Substitutions in a minibinder against a flavin reductase domain protein

The target is an FMN-binding flavin reductase domain protein from Desulfurococcaceae.

Target sequence: MPARPYRLLYPLRTYLITSGSYPEEYNVMTADWVTVVSSQPFYVAVSIAPERYTYRLVKKHGEFVVAVPSWELLREVWLAGSLSGPAKLRELRLTFERGRRVKAPVIREAVANLECRVLESKLYGDHELFIGEVVYTHHTPRAYDDLTPRPDLKVILHLSGNMFLSNETVVTSV

Starting minibinder sequence: SLEEEVAAMTKAEARRAQQRAIDETDFDIFNGEAEGMTPAQKKLFELLIRQRLRLGDDLLSPYR

Computed backbone of the complex, before any changes:
Amino acid sequence: MPARPYRLLYPLRTYLITSGSYPEEYNVMTADWVTVVSSQPFYVAVSIAPERYTYRLVKKHGEFVVAVPSWELLREVWLAGSLSGPAKLRELRLTFERGRRVKAPVIREAVANLECRVLESKLYGDHELFIGEVVYTHHTPRAYDDLTPRPDLKVILHLSGNMFLSNETVVTSV
Amino acid sequence: SLEEEVAAMTKAEARRAQQRAIDETDFDIFNGEAEGMTPAQKKLFELLIRQRLRLGDDLLSPYR
């Protein structure tokens, strides 16, 4: 068995996850294990290890935000995933703002923010899977045309370790 | 001390030491925080990141 066999599903798109109550107690982490679970109602899932500070905040507050970065945020994605605990916030060049429907912060520099309330969670091996109902969304029209990502949007794809790439901008229809 | 050793590093030395730490472990960013390191290795890894930040390193480079 390879050391990390789940890498066979990579590259994955990388997101930032916030939780807590802005500005009194909050954090951000980097996450690859994020997906849509339902379209109507709109549900997402995030897999979080119990050892993470953000895990404790999600359990405590029952809320999280999925912030969608573009390639411009690669430094912050790296730092948020590489540093532990709330002290990392001093190193991040991110503007946090109160959510519209949740107390967890949105990230101004993200191309989209999905504000979520936890419906349920369950431990599966070494990670807990949190199911969140998306209760509010915001996106920048610079990155989306009628909710379709624009062809020039550069996303963050995680390959392995400290290696990331972005997409090409050539669109092919079938 | 480890802190003193890292604080004495140049930008190039810290960058190289950090890549070595990644290459010598089963390192990953894995849903929130660095994985594949012992607590001592993780301490060194975070000190190296902070040294690079202190020295104005942009932390980004093409894959080698």

Nothing here rests on measurement; every structure and every effect on binding is a computed prediction.

Phenylalanine in place of Gln19, applied to the starting binder, yields a variant with about the same predicted affinity. Gln19, in the binder's second helix, hydrogen bonds to target Asn162, whereas the ring only grazes it, so that bond seems to be worth little. The starting design remains the baseline.

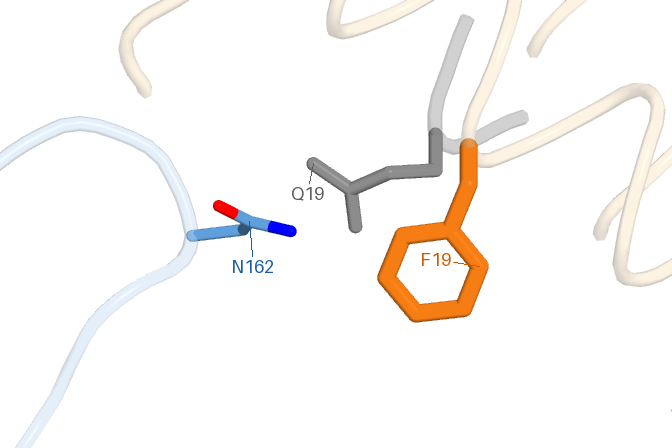
Phenylalanine in place of Gln19 beside target Asn162, with the old side chain gray, the new one orange and the target blue. Dashes in these pictures mark polar contacts in a single prediction; the text follows the consensus of the predictions, so the two can differ.

Relative to the baseline, a variant with lysine in place of Asn31, tryptophan in place of Glu33 and phenylalanine in place of Ile49 is predicted to bind far worse. In the loop after the second helix, Asn31 hydrogen bonds to the backbone of target Asp32 and Ser47, and Glu33 forms a salt bridge with target Arg52. Ile49, in the third helix, rests against target Ser82 and Leu83. The variant cannot be placed reliably on the target, so no single substitution can be blamed, and all are dropped.

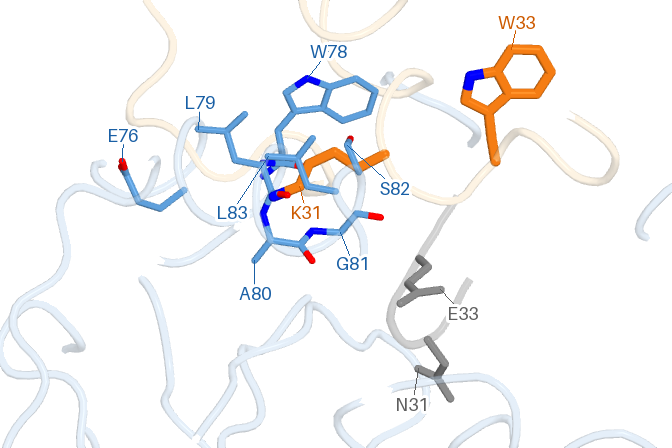
Lysine in place of Asn31 and tryptophan in place of Glu33, laid onto the earlier pose, with target Trp78, Ser82 and Leu83.

When tyrosine is introduced in place of Arg50, the modelled complex is tighter. This third-helix position gives up a salt bridge with target Glu91 and instead lies against both Leu83 and Glu91. A broad ring covering the leucine plausibly gains more than an ion pair that must compete with water. This variant becomes the baseline.

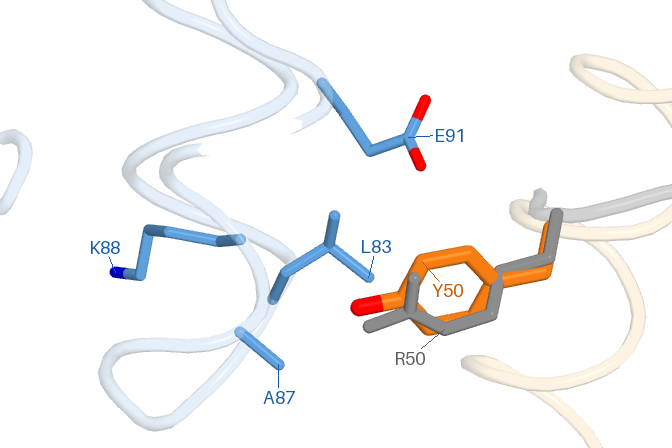
Tyrosine in place of Arg50, with target Leu83, Ala87, Lys88 and Glu91.

Valine in place of Tyr50 yields a binder predicted to be looser. It scarcely reaches target Leu83 and loses Glu91, suggesting that a short, branched side chain cannot span this patch. Contacts gained between the binder's loop and target Arg52 do not make up the difference, and Tyr50 stays.

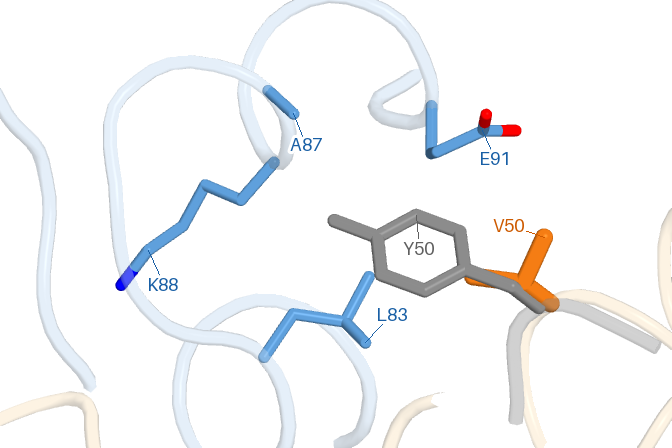
Valine in place of Tyr50, with target Leu83, Ala87, Lys88 and Glu91.

Compared with the baseline, a variant with tryptophan in place of Asp23, asparagine in place of Asp26 and methionine in place of Phe27 is expected to bind far worse. Asp23, in the second helix, only brushes target Met1, but in the loop Asp26 forms a salt bridge with target Arg4, and Phe27 sits against target Trp78 and Gly161. Losing that charge and that ring could both be costly, though there is no dependable pose to check this against. None is kept.

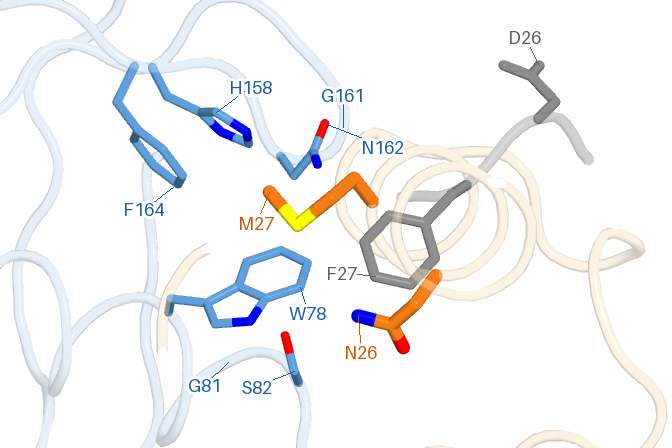
Methionine in place of Phe27 and asparagine in place of Asp26, laid onto the earlier pose, with target Trp78, Gly161 and Asn162.

With glutamate in place of Phe30, arginine in place of Glu33 and glycine in place of Glu35, the computed complex is tighter. In the baseline model, Phe30 leans on target Thr30, Asp32 and His158. Glu30 lies against target Asp32 and Trp33 and hydrogen bonds to His127 and the Asp32 backbone, which may outweigh the cost of bringing two acids together.

Glu33 only skims target Glu51 in that baseline, and Arg33 lightly touches both Glu51 and Asp126, where a positive charge should be more comfortable. Gly35 gives up a salt bridge to target Arg4 but keeps the backbone hydrogen bond. The gain belongs to the three loop substitutions together, and all enter the baseline.

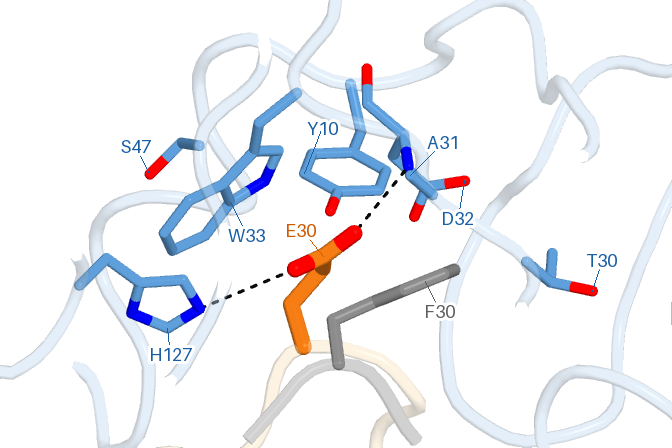
Glutamate in place of Phe30, with target Thr30, Asp32, Trp33 and His127.

Glutamine in place of Glu46, applied to this baseline, gives looser predicted binding. From the third helix, Glu46 hydrogen bonds to both the backbone and the side chain of target Ser84. The amide bonds to the backbone of target Ser82 and Ser84 but loses the Ser84 side chain, so a carboxylate seems the better partner for that serine. Glu46 is retained.

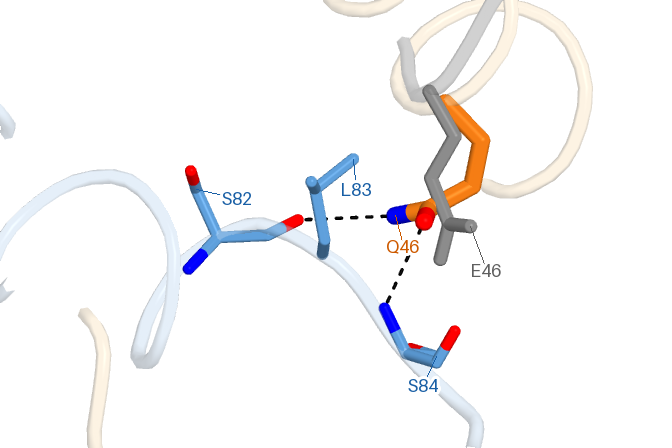
Glutamine in place of Glu46, with target Ser82, Leu83 and Ser84.

Relative to the baseline, glutamate in place of Arg33 is predicted to bind worse. The restored acid forms a salt bridge with target Arg52, but the binder shifts, and its Ile22, Thr25 and Asp26 lose contacts with target Trp78, Arg4 and Arg7, respectively. Arginine stays; near target Glu51 and Asp126, it may favor a better seating of the whole binder.

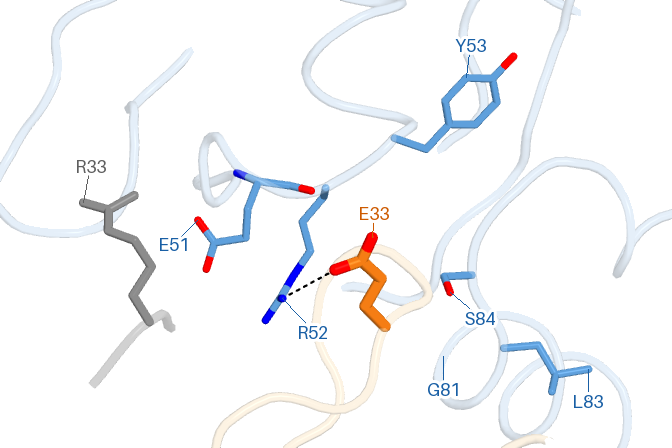
Glutamate in place of Arg33, with the old binder laid onto the new pose, beside target Glu51, Arg52 and Ser84.

When phenylalanine is put in place of Tyr50, the modelled complex is weaker. Both rings lie against target Leu83 and Glu91, so the contacts do not explain the loss. The hydroxyl may suit the polar edge of this patch, although it makes no hydrogen bond to the target in the model. Tyr50 is kept.

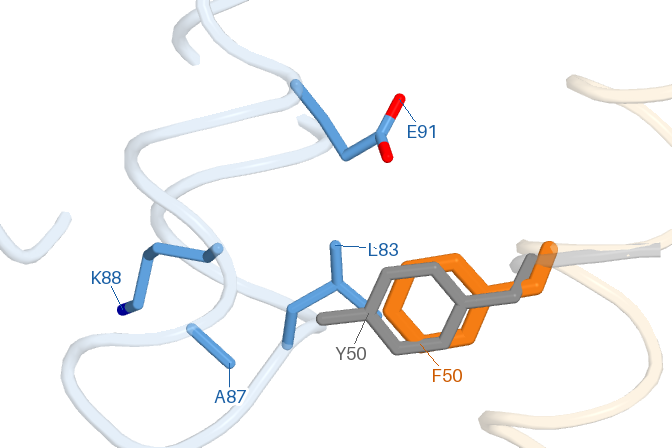
Phenylalanine in place of Tyr50, with target Leu83, Ala87, Lys88 and Glu91.

Asparagine in place of Gln19 yields a binder predicted to be roughly equivalent to the baseline. The shorter amide loses the hydrogen bond to target Asn162, as phenylalanine did, again at little apparent cost. The position looks tolerant, and the baseline keeps glutamine.

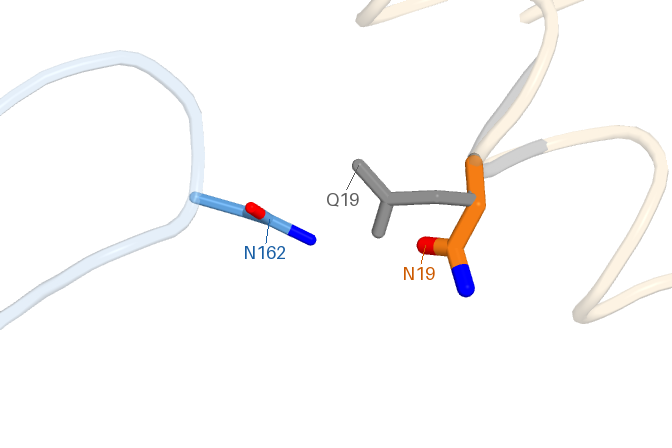
Asparagine in place of Gln19, beside target Asn162.

Against the baseline, a variant with lysine in place of Glu30, isoleucine in place of Leu53 and arginine in place of Asp58 is expected to bind worse. Lys30 still lies on target Asp32 and Trp33 but makes none of glutamate's hydrogen bonds. Ile53, in the third helix, keeps leucine's contacts with target Leu79 and Glu91, while position 58, in the binder's tail, loses a glancing contact with target Arg75. The missing hydrogen bonds are a plausible cause, but this variant does not isolate them. All three substitutions are discarded.

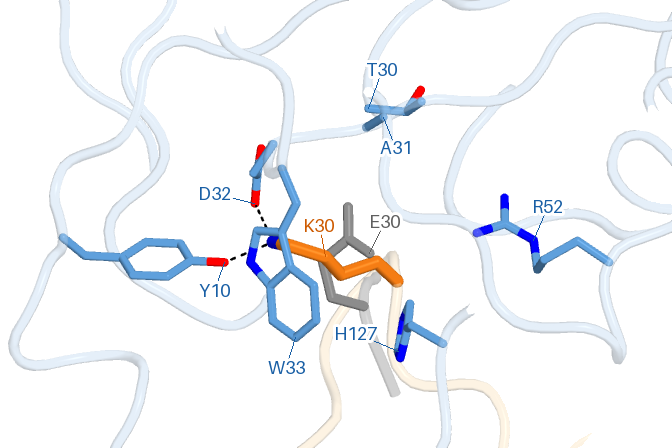
Lysine in place of Glu30, with target Asp32, Trp33, Arg52 and His127.

When glycine is introduced in place of Leu53, the predicted complex is weaker. With no side chain, the position no longer holds target Leu79 and Glu91, and glycine may also loosen the helix. Leu53 stays.

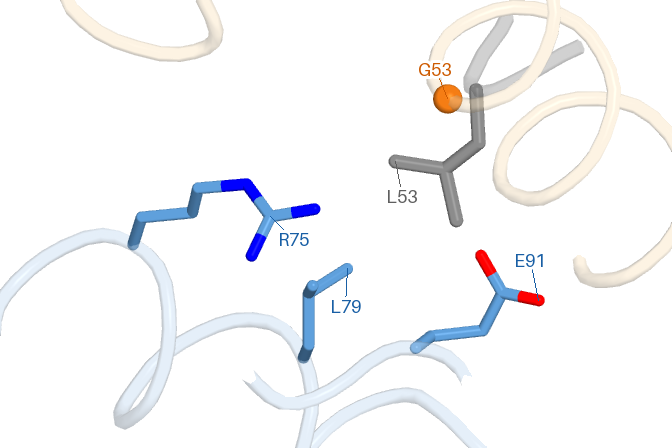
Glycine in place of Leu53, with target Arg75, Leu79 and Glu91.

Valine in place of Glu30 produces a binder computed to be looser. It still fits against target Asp32 and Trp33, and its backbone still bonds to target His127, but the side-chain hydrogen bonds are gone. Filling the space is apparently not enough here, and Glu30 remains.

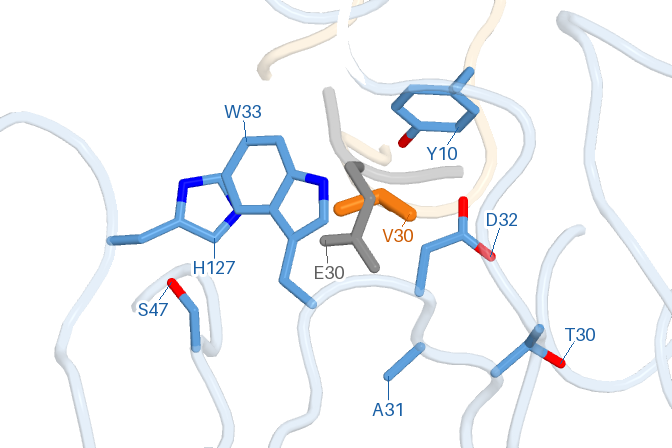
Valine in place of Glu30, with target Asp32, Trp33, Ser47 and His127.

Relative to the baseline, phenylalanine in place of Leu53 is predicted to bind far worse. The ring keeps target Leu79 and Glu91 and even adds Arg75, so the contacts alone do not account for so large a loss. Taken with glycine, it suggests a site that needs filling but poorly accommodates a rigid, bulky ring. Leucine is retained.

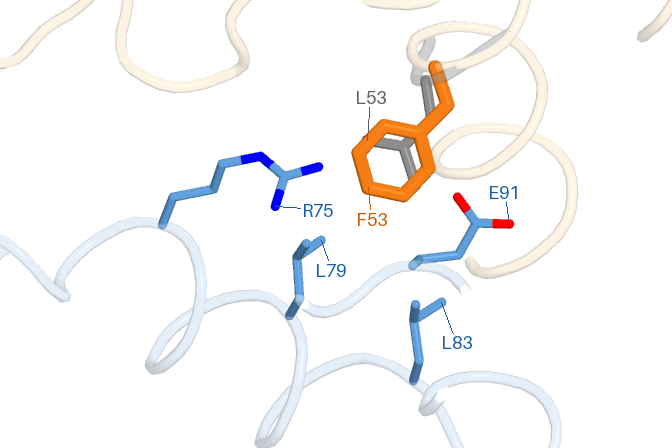
Phenylalanine in place of Leu53, with target Arg75, Leu79, Leu83 and Glu91.

With tyrosine in place of Asp28, the modelled complex is weaker. This loop aspartate forms a salt bridge with target Arg7 and a hydrogen bond with target Tyr6, whereas the ring merely rests on target Arg4. The binder also moves, gaining loop contacts while losing several from its second helix. A small acid seems to anchor the loop at this basic stretch, and Asp28 stays.

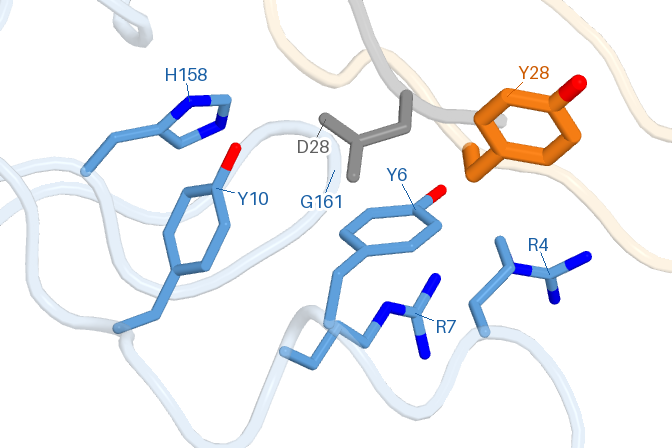
Tyrosine in place of Asp28, with target Arg4, Tyr6 and Arg7.

Arginine in place of Glu30, applied to the baseline, yields looser predicted binding. It lies along target Tyr6, Asp32 and Trp33 without the hydrogen bonds to His127 and the Asp32 backbone. A positive charge looks attractive beside an aspartate, but this result and the valine result suggest that the site prefers a hydrogen-bond acceptor. Glu30 is kept.

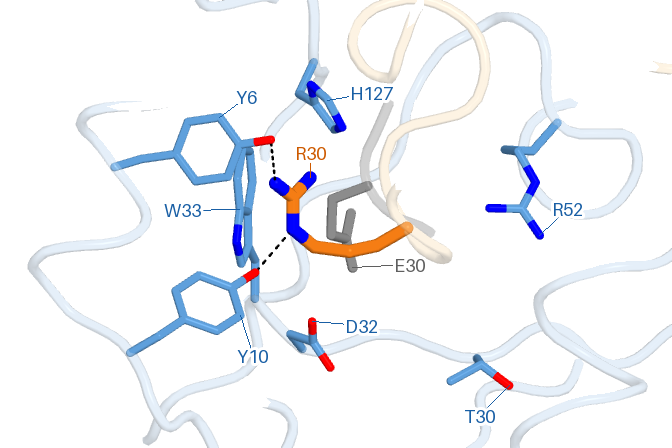
Arginine in place of Glu30, with target Tyr6, Asp32, Trp33 and His127.

Compared with the baseline, tyrosine in place of Asn31 is expected to bind better. In the current model, Asn31 hydrogen bonds to target Arg4. Tyrosine trades that bond for packing against target Arg4 and Tyr6, whose flat groups plausibly suit an aromatic neighbor. Nearby, binder Asp28 gains a hydrogen bond to the backbone of target Gly161, while binder Phe27 loses contacts with target Arg7 and Ser82. Tyr31 joins the baseline.

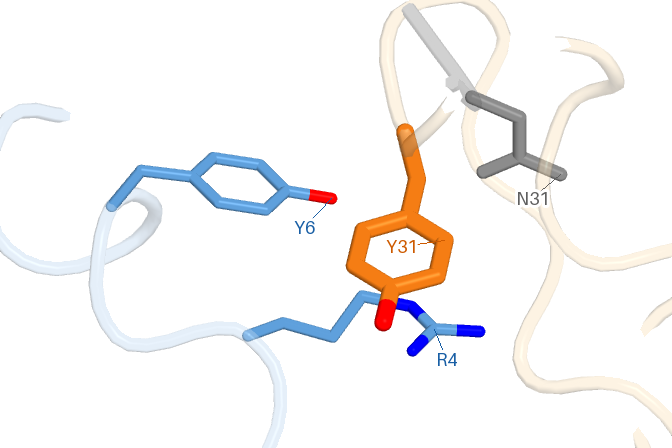
Tyrosine in place of Asn31, with target Arg4 and Tyr6.

When methionine in place of Gln18, phenylalanine in place of Asp28 and leucine in place of Ile29 are introduced together, the predicted complex is far weaker. Position 18, in the second helix, only grazes target Trp78 either way. Phe28 finds no stable partner, giving up target Tyr6, Arg7 and Gly161, and Leu29 keeps target Trp78, Gly81 and His158 but loses Thr30. The binder shifts, and its Asp26 and Glu30 lose contacts too. Removing Asp28 probably contributes, given the earlier tyrosine there, but its share is unknown. The baseline is unchanged.

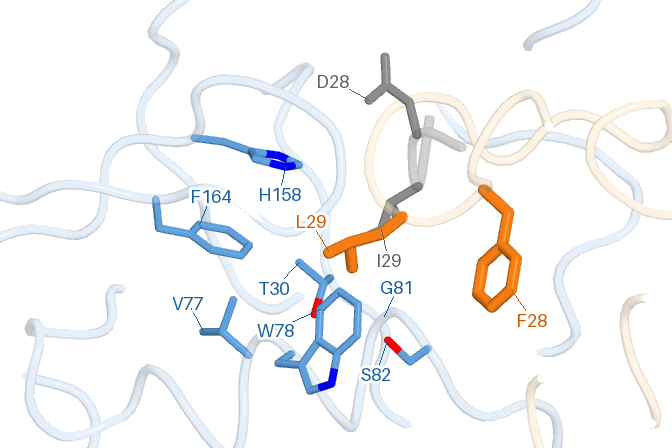
Leucine in place of Ile29 and phenylalanine in place of Asp28, with target Thr30, Trp78, Gly81 and His158.

The best design overall carries Glu30, Tyr31, Arg33, Gly35 and Tyr50. It is predicted to bind far better than the start, and its interface is modelled with confidence.

Final sequence: SLEEEVAAMTKAEARRAQQRAIDETDFDIEYGRAGGMTPAQKKLFELLIYQRLRLGDDLLSPYR

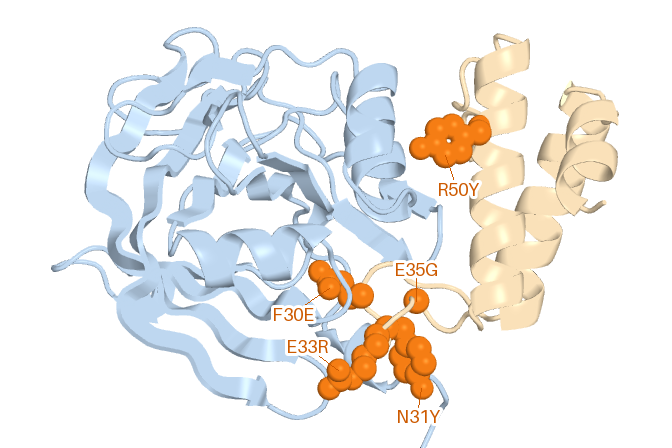
The whole final complex, with the target pale blue, the binder pale orange and the side chains that differ from the start as orange spheres.

The predictions favor a binder that grips this target with a loop and the helix after it. In the loop, they favor small acids at 26 and 28 facing target Arg4 and Arg7, with more direct evidence for 28, and hydrophobic side chains at 27 and 29 against target Trp78, though neither is varied alone. Position 30 does best as glutamate, bonding to target His127 and the Asp32 backbone, and 31 as tyrosine against target Arg4 and Tyr6. Position 33 does best as arginine, which forms a salt bridge with target Glu51 in the final model.

Along the third helix, the predictions favor glutamate at 46 for target Ser84, tyrosine at 50 across target Leu83 and Glu91, and leucine at 53 against target Leu79. Position 19, in the second helix, appears to matter little. They argue against aromatic rings at 28, basic side chains or valine at 30, glutamate at 33, glutamine at 46, valine or phenylalanine at 50, and glycine or, especially, phenylalanine at 53.